The target is a FimD/PapC C-terminal domain-containing protein from Arsenophonus, and the sequence used here may be a single domain of it.

Target sequence: MAIAHFATQIGYRVIFKLQHHSEAIPFGAMATLTDKTTITTSGIVDDQQQLYLTGVPVQGEFLITAGNNHNNYRCTYALPHDAILAKVHKITAVCQ

The binder is a nanobody with this starting sequence: QVQLVESVGGLVQPGDSLRLSCAASGPTSRILVMAWFRQVPGKEREFVSHINIFGFTNYADSVEGRFTISRDSAKRTVYLQMNTLAPEDTAAYYCAAGRLSGGGPIPAELAASWGQGTLVTVSS

Predicted structure:
């Protein structure tokens, strides 16, 4: 079945290293990146505080939810000025 | 070490169907995604499909609508149902397991484990 939104999504492929000042974000937590009210990409937090997302804008934020929606983390990031679409980037996202 | 064993492939005619399976064994608790790739000699491995631990799937454009990925209830075996096979589907098919799962296709270099591959030949 073709995807309902066929428009080419412009965005980078990124492995985020997640930083939270006091606790590790739970393994298996789901991350979503939203443009306005539409989820444009999602991923799953691994056991090393890493998150792989595709279609990532040059800067922005995403939400991680875990447990029974009792734990929400808002993570912000910015890609370097020399980012290229063909590369998978590894960058830090700061989560609160 | 996670080990992946694919089923035997086959020689089929255009329009036929074939079902592949891949059984995972060993320490699978960190695996977030299982995937199928394929490779024609002289070309790079190309993504075919994946399924993550929540059951979300993704397909390469070339197989969407014809191939279906699924898994058993114990989540140790993944399947690739290949319908309406064409000669361009001829390739070695590889099962892969990954510890990183995003919304799009996983790059081959991020796969943590690979099966040995199984040949599917669709006569021309």
């Amino acid at each position: 079945m073709a995807i309902a939104h066929f428009a080419t999504q412009i965005g980078y492929r990124v492995i985020f290293k997640l930083q939270h000042h006091s606790e590790a974000i739970p393994f298996g937590a789901m991350a979503t990146l939203t443009d306005k009210t539409t989820i444009t990409t999602s991923g799953i937090v691994d056991d090393q505080q890493q998150l792989y997302l595709t279609g990532v804008p040059v800067q922005g934020e995403f939400l991680i939810t875990a447990g029974n929606n009792h734990n929400n983390y808002r993570c912000t990031y910015a890609l370097p000025h020399d980012a290229i679409l063909a590369k998978v980037h590894k960058i830090t996202a700061v989560c609160q | 070490q996670v080990q992946l064993v694919e089923s035997v492939g086959g020689l089929v005619q255009p329009g036929d169907s074939l079902r592949l399976s891949c059984a995972a064994s060993g320490p699978t608790s960190r695996i977030l995604v299982m995937a199928w790739f394929r490779q024609v000699p002289g070309k790079e491995r190309e993504f075919v499909s994946h399924i993550n631990i929540f059951g979300f799937t993704n397909y390469a454009d070339s197989v969407e609508g014809r191939f279906t990925i699924s898994r058993d209830s114990a989540k140790r075996t993944v399947y690739l149902q290949m319908n309406t096979l064409a000669p361009e589907d001829t390739a070695a098919y590889y099962c892969a397991a990954g510890r990183l799962s995003g919304g799009g296709p996983i790059p081959a270099e991020l796969a943590a484990s690979w099966g040995q591959g199984t040949l599917v030949t669709v006569s021309s």

The site lies mostly on the target's strands. It includes nonpolar and aromatic side chains (I15, M30, I44, Y52), backbone at S42 and I44, and an acidic pair, D46 and D47, where a strand gives way to a loop. Numbering is sequential along each chain and follows no antibody scheme.

The structures and the effect of every change are computed, not measured. Each mutant is built on and compared with the baseline, the best design up to that point.

The first mutant is R30->K/F56->Q. In CDR1, R30 forms a salt bridge with target D47, and in CDR2, F56 rests on target M30. What this pair produces is tighter predicted binding, so it becomes the baseline. K30 keeps the salt bridge, while Q56 only grazes target M30. The ring at binder position 56 seems dispensable, though the contacts do not explain the gain.

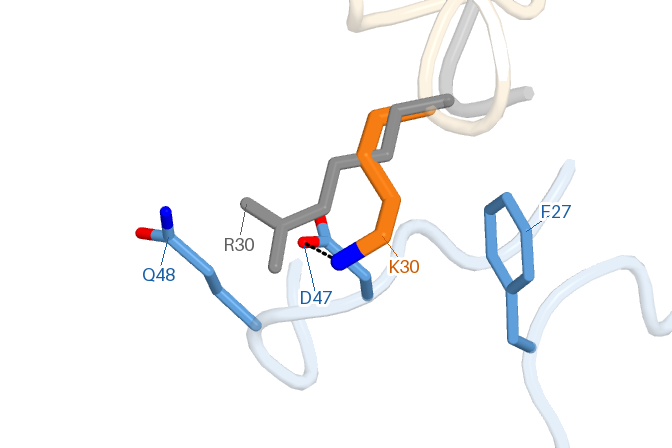
R30->K beside target F27, D47 and Q48, with the old side chain gray, the new one orange and the target's residues blue. The close-ups each come from a single predicted structure, whose polar contacts are dashed; a bond that most other predictions lack is treated as absent in the text.

Next comes S29->A/L32->I/P107->R. S29 brushes target F27, L32 lies against target F27, I44 and D46, and P107 in CDR3 sits on target Y52. With these changes, the binder's modelled hold loosens sharply, and the baseline stands. A29 and I32 keep the same partners, but R107 leaves target Y52 for V88 and comes close to target R13. Binder S101 and L110 also lose their packing against target I44 and I15, respectively. Repulsion between the two arginines is a plausible cause.

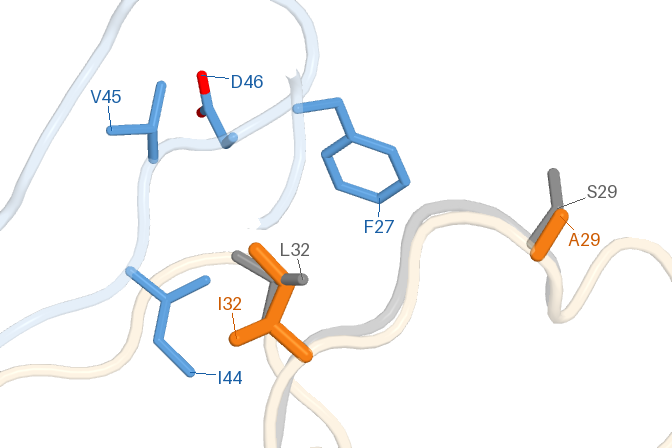
L32->I and S29->A with target F27, I44, V45 and D46.

S29->F/G103->P alters the serine near target F27 and a CDR3 glycine whose backbone hydrogen-bonds to that of target S42. Owing to these changes, the complex is predicted to weaken greatly, and neither is kept. F29 still hardly reaches the target. P103 leans on target T41 and binder L100 gains contact with target Q50, but the bond to S42 disappears, as does one from binder G104 to target T54. Proline has no amide hydrogen and restricts the backbone, which probably spoils this pairing.

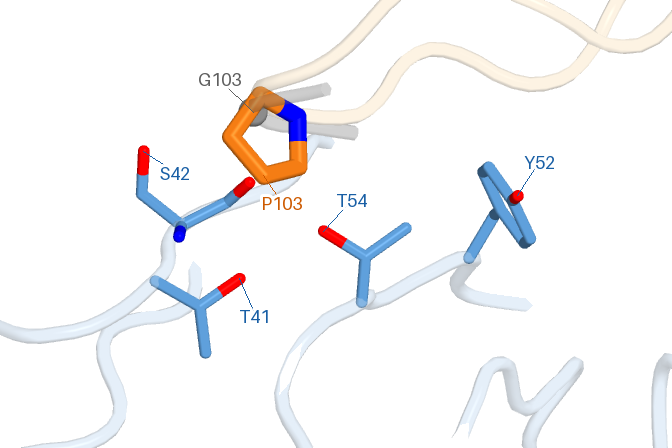
G103->P with target T41, S42, Y52 and T54.

In N52->W/F54->I/G103->A, the original N52 touches target I44, F54 covers target M30 and I44, and G103 pairs with target S42. According to the structural model, the combination greatly decreases binding, so it is set aside. W52 spreads over target M30, S42, G43 and I44, and A103 keeps the backbone bond. However, I54 loses target M30, and binder I53 and S101 no longer press on target I44. The bulky tryptophan may make its contacts at its neighbours' expense.

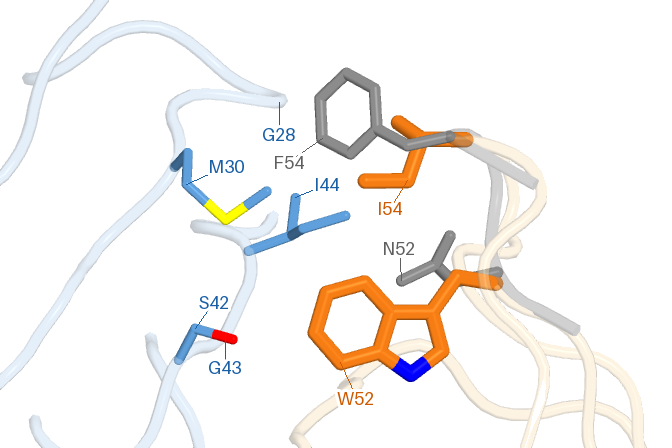
N52->W and F54->I with target G28, M30, S42, G43 and I44.

K30->R/Q56->Y/S101->V involves the lysine paired with target D47, the glutamine at the edge of target M30, and a CDR3 serine that meets target I44 through both packing and a backbone hydrogen bond. This mutant is one to drop, as it is predicted to bind worse. R30 and V101 preserve their predecessors' interactions, and Y56 finds no lasting partner. The contacts leave unclear which change is responsible.

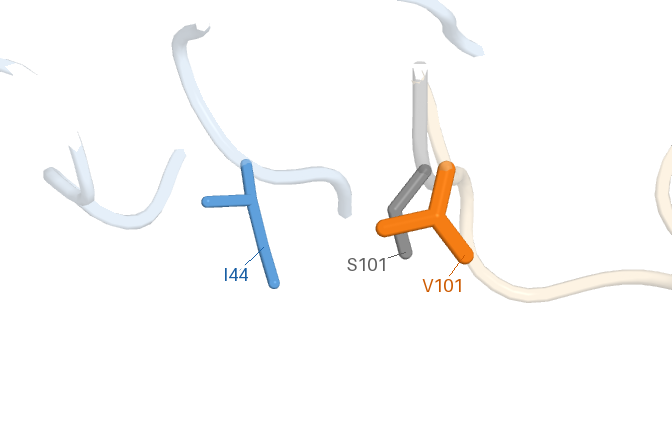
S101->V beside target I44.

L100->A/G103->S replaces a CDR3 leucine lying on target I15 and D46, along with the glycine opposite target S42. On assessment, the mutant underperforms the baseline in predicted binding and is discarded. S103 adds hydrogen bonds to target T41 and S42, but A100 merely skims target Y52. The new polar bonds probably do not repay the loss of leucine's packing.

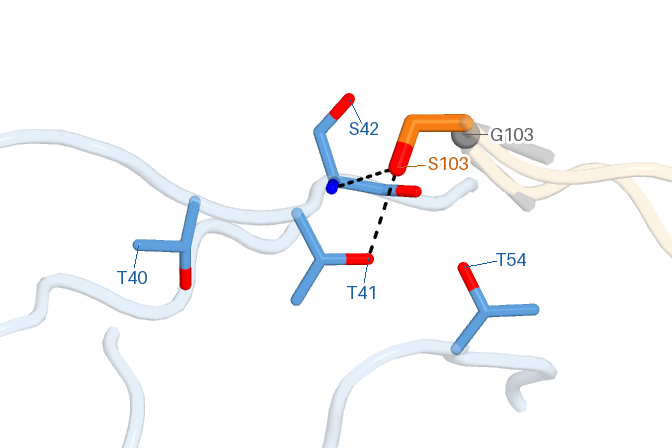
G103->S with target T40, T41, S42 and T54.

F54->M/S101->R changes two residues that meet target I44, with F54 also covering target M30. The result is far weaker predicted binding, and the baseline stays. The binder cannot be placed reliably, so its new contacts are unknown. A long, charged arginine may suit this nonpolar surface poorly, and flexible methionine may be a poor substitute for a flat ring.

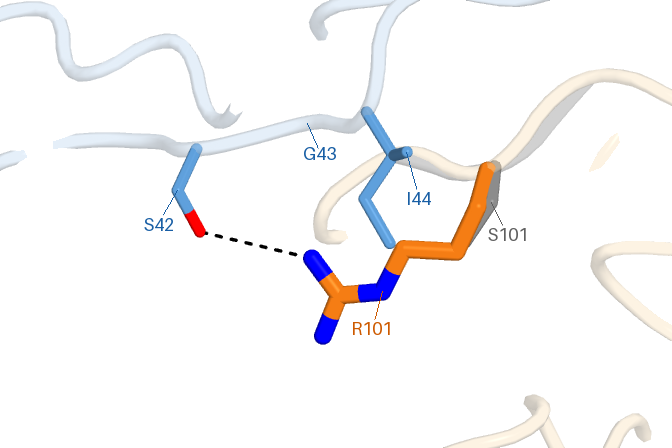
S101->R with target S42, G43 and I44.

In I53->E/L100->I, the outgoing I53 rests on target I44, and L100 on target I15 and D46. With this pair, the computed hold on the target loosens greatly, and the mutant is rejected. No dependable bound arrangement emerges. Burying glutamate against a hydrophobic side chain would be costly, although the different branching at binder position 100 could also matter.

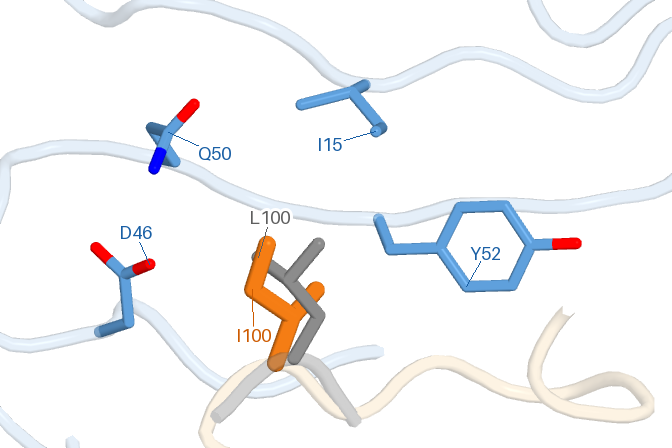
L100->I with target I15, D46, Q50 and Y52.

L100->K/P107->M changes the same leucine, on target I15 and D46, and the proline on target Y52. Owing to these changes, the modelled complex strengthens, and both enter the baseline. K100 lies along target I15 and Y52, forms a salt bridge with D46 and hydrogen-bonds to Q50. M107 reaches target R13, Y52 and V88, while binder L110 loses target I15. Lysine likely fits because its carbon chain packs much as leucine does while its charged tip meets the acid, but methionine may contribute too.

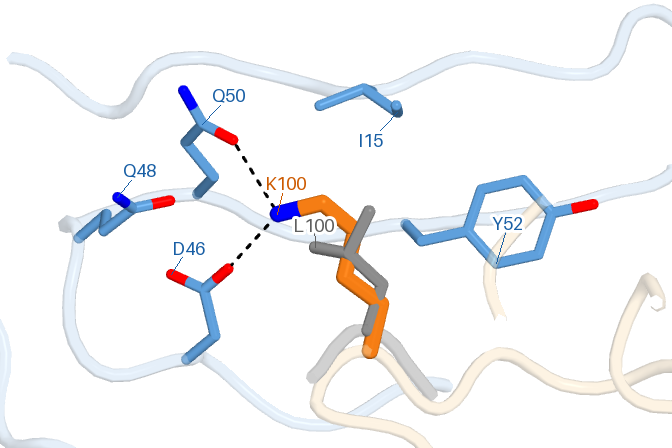
L100->K with target I15, D46, Q48, Q50 and Y52.

R99->Y/K100->A/L110->V follows. In this baseline, R99 forms a salt bridge with target D47, K100 forms one with target D46, and L110 touches target Y52. According to the model, these changes decrease binding severely, so none is retained. The binder's position is too uncertain to read contacts from. Removing two positive charges that face the acidic pair is the likeliest explanation.

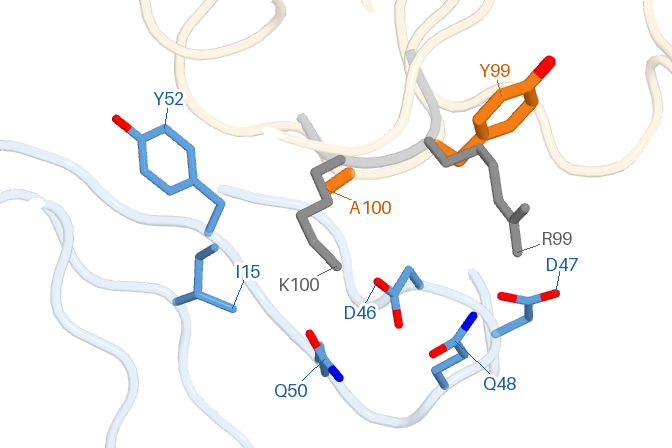
K100->A and R99->Y with target I15, D46, D47, Q48, Q50 and Y52.

F54->W/S101->D exchanges the ring over target M30 and I44 and the serine bonded to the backbone of target I44. This mutant is dropped, since it is expected to bind far worse. It yields no trustworthy placement. Aspartate would bring negative charge to a nonpolar spot near the target's acids, and tryptophan may be too large for the space.

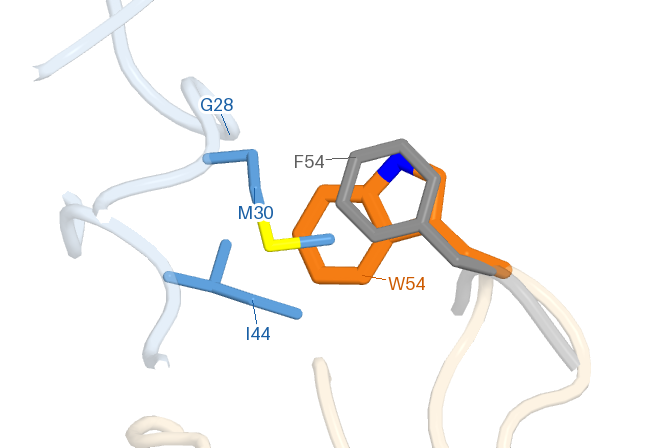
F54->W, laid onto the baseline's pose, with target G28, M30 and I44.

N52->S/R99->G shortens the asparagine on target I44 and removes the side chain paired with target D47. Once assessed, the mutant falls far below the baseline in predicted binding and is left behind. S52 scarcely reaches target I44, and G99 only brushes target D46. The lost salt bridge and thinner packing may both count, and glycine could also make CDR3 floppier.

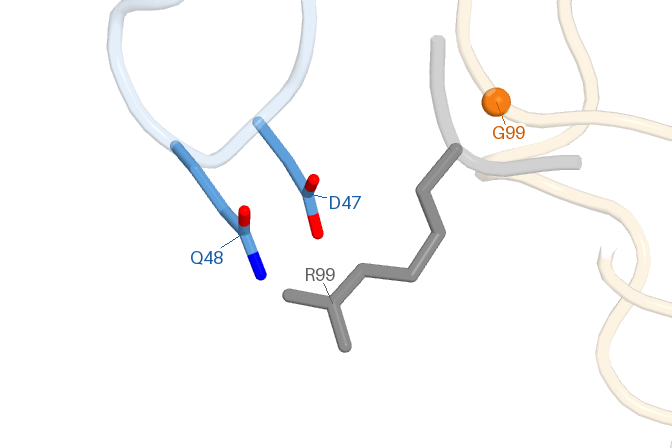
R99->G with target D47 and Q48.

In L32->R/L110->V, the first leucine nestles among target F27, I44 and D46, and the second lies on target Y52. What these changes produce is much weaker computed binding, and the baseline remains. The model settles on no reliable complex. Despite the acids nearby, arginine probably fits badly between the target's F27 and I44, and valine may be too short to reach its Y52.

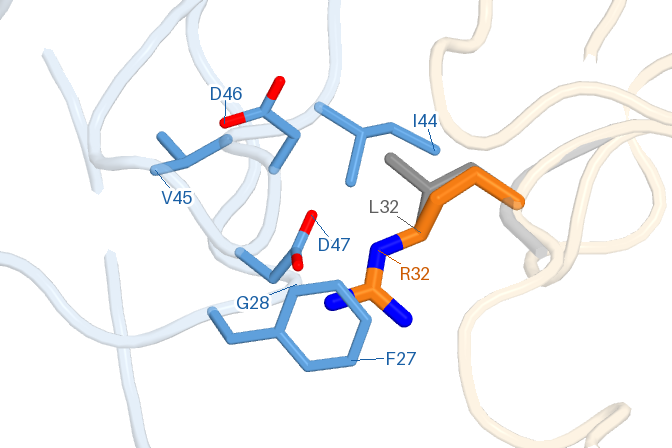
L32->R, laid onto the baseline's pose, with target F27, I44, D46 and D47.

S101->V/M107->P/L110->F lies wholly in CDR3, where S101 meets target I44, M107 spans target R13, Y52 and V88, and L110 touches target Y52. With this set, the binder's predicted hold tightens, giving a new baseline. V101 keeps the backbone bond and packing with target I44, the restored P107 sits on target Y52, and F110 covers both target I15 and Y52. Better nonpolar coverage is a reasonable explanation, but no change is isolated, and V101 also appeared in an earlier mutant that fared worse.

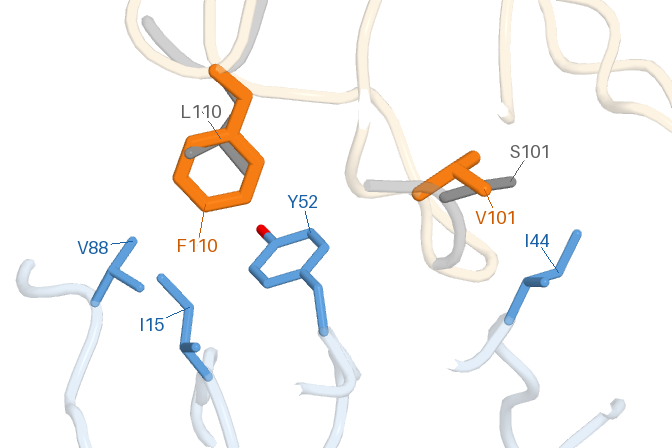
S101->V and L110->F with target I15, I44, Y52 and V88.

I53->N/P107->E puts polar side chains in place of the isoleucine on target I44 and the proline on target Y52. Owing to this pair, the predicted complex weakens, and neither change is adopted. E107 stays against target Y52, hydrogen-bonds to it and gains a salt bridge with target R13, but N53 makes only glancing contact with target I44. The lost hydrophobic packing may outweigh those polar gains.

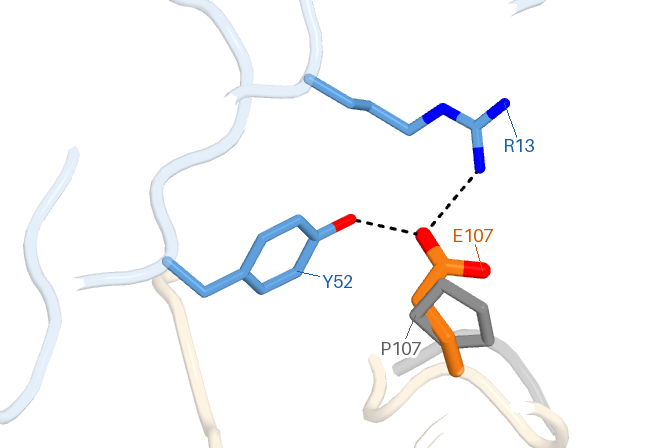
P107->E with target R13 and Y52.

K30->R/R99->Y alters both binder residues that form salt bridges with target D47. According to the structural model, it decreases binding steeply, and the baseline is unchanged. No bound geometry is certain enough to interpret. Since R30 could pair with target D47 in earlier designs, suspicion falls mainly on the loss of R99.

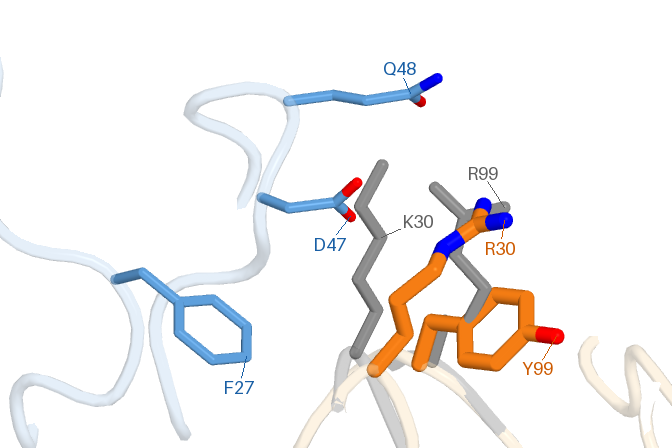
K30->R and R99->Y, laid onto the baseline's pose, with target F27, D47 and Q48.

The best design overall carries R30->K/F56->Q/L100->K/S101->V/L110->F. It is predicted to bind far better than the starting nanobody, and its interface is modelled with confidence.

Its sequence is: QVQLVESVGGLVQPGDSLRLSCAASGPTSKILVMAWFRQVPGKEREFVSHINIFGQTNYADSVEGRFTISRDSAKRTVYLQMNTLAPEDTAAYYCAAGRKVGGGPIPAEFAASWGQGTLVTVSS

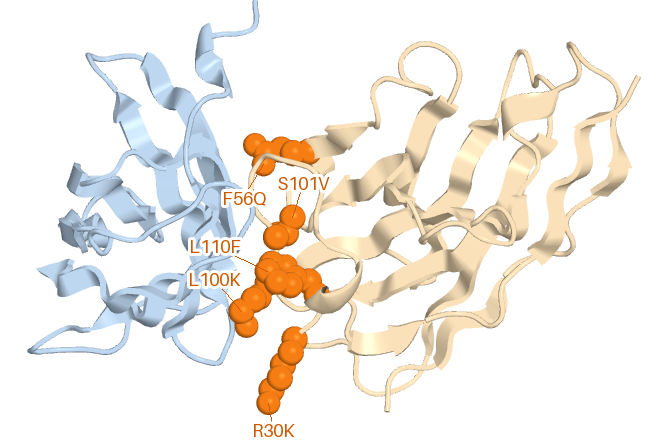
The whole final complex, with the target pale blue, the binder pale orange and the side chains that differ from the start as orange spheres.

For this target, the predictions favor positive charge facing the acidic pair, with binder K30 and R99 on target D47 and binder K100 on target D46. They also favor snug, mostly nonpolar packing around target I44, supplied by binder L32, N52, I53, F54 and V101, with F54 extending to target M30. Binder P107 and F110 cover target Y52, and F110 also reaches target I15. The backbones of binder V101 and G103 pair with the target's strand at I44 and S42, while binder position 56 needs no aromatic ring.

What to avoid is less certain, because the changes came in groups. On the binder, the predictions disfavor charge at positions 32, 53 and 101, tryptophan at 52 or 54, and arginine at 107, close to target R13. Every mutant that replaces binder N52, I53, F54, R99 or G103, or trims position 100 to alanine, also fares worse. Added hydrogen bonds do not rescue the mutants that give up hydrophobic packing elsewhere, so the predictions favor adding polar contacts while keeping that packing in place.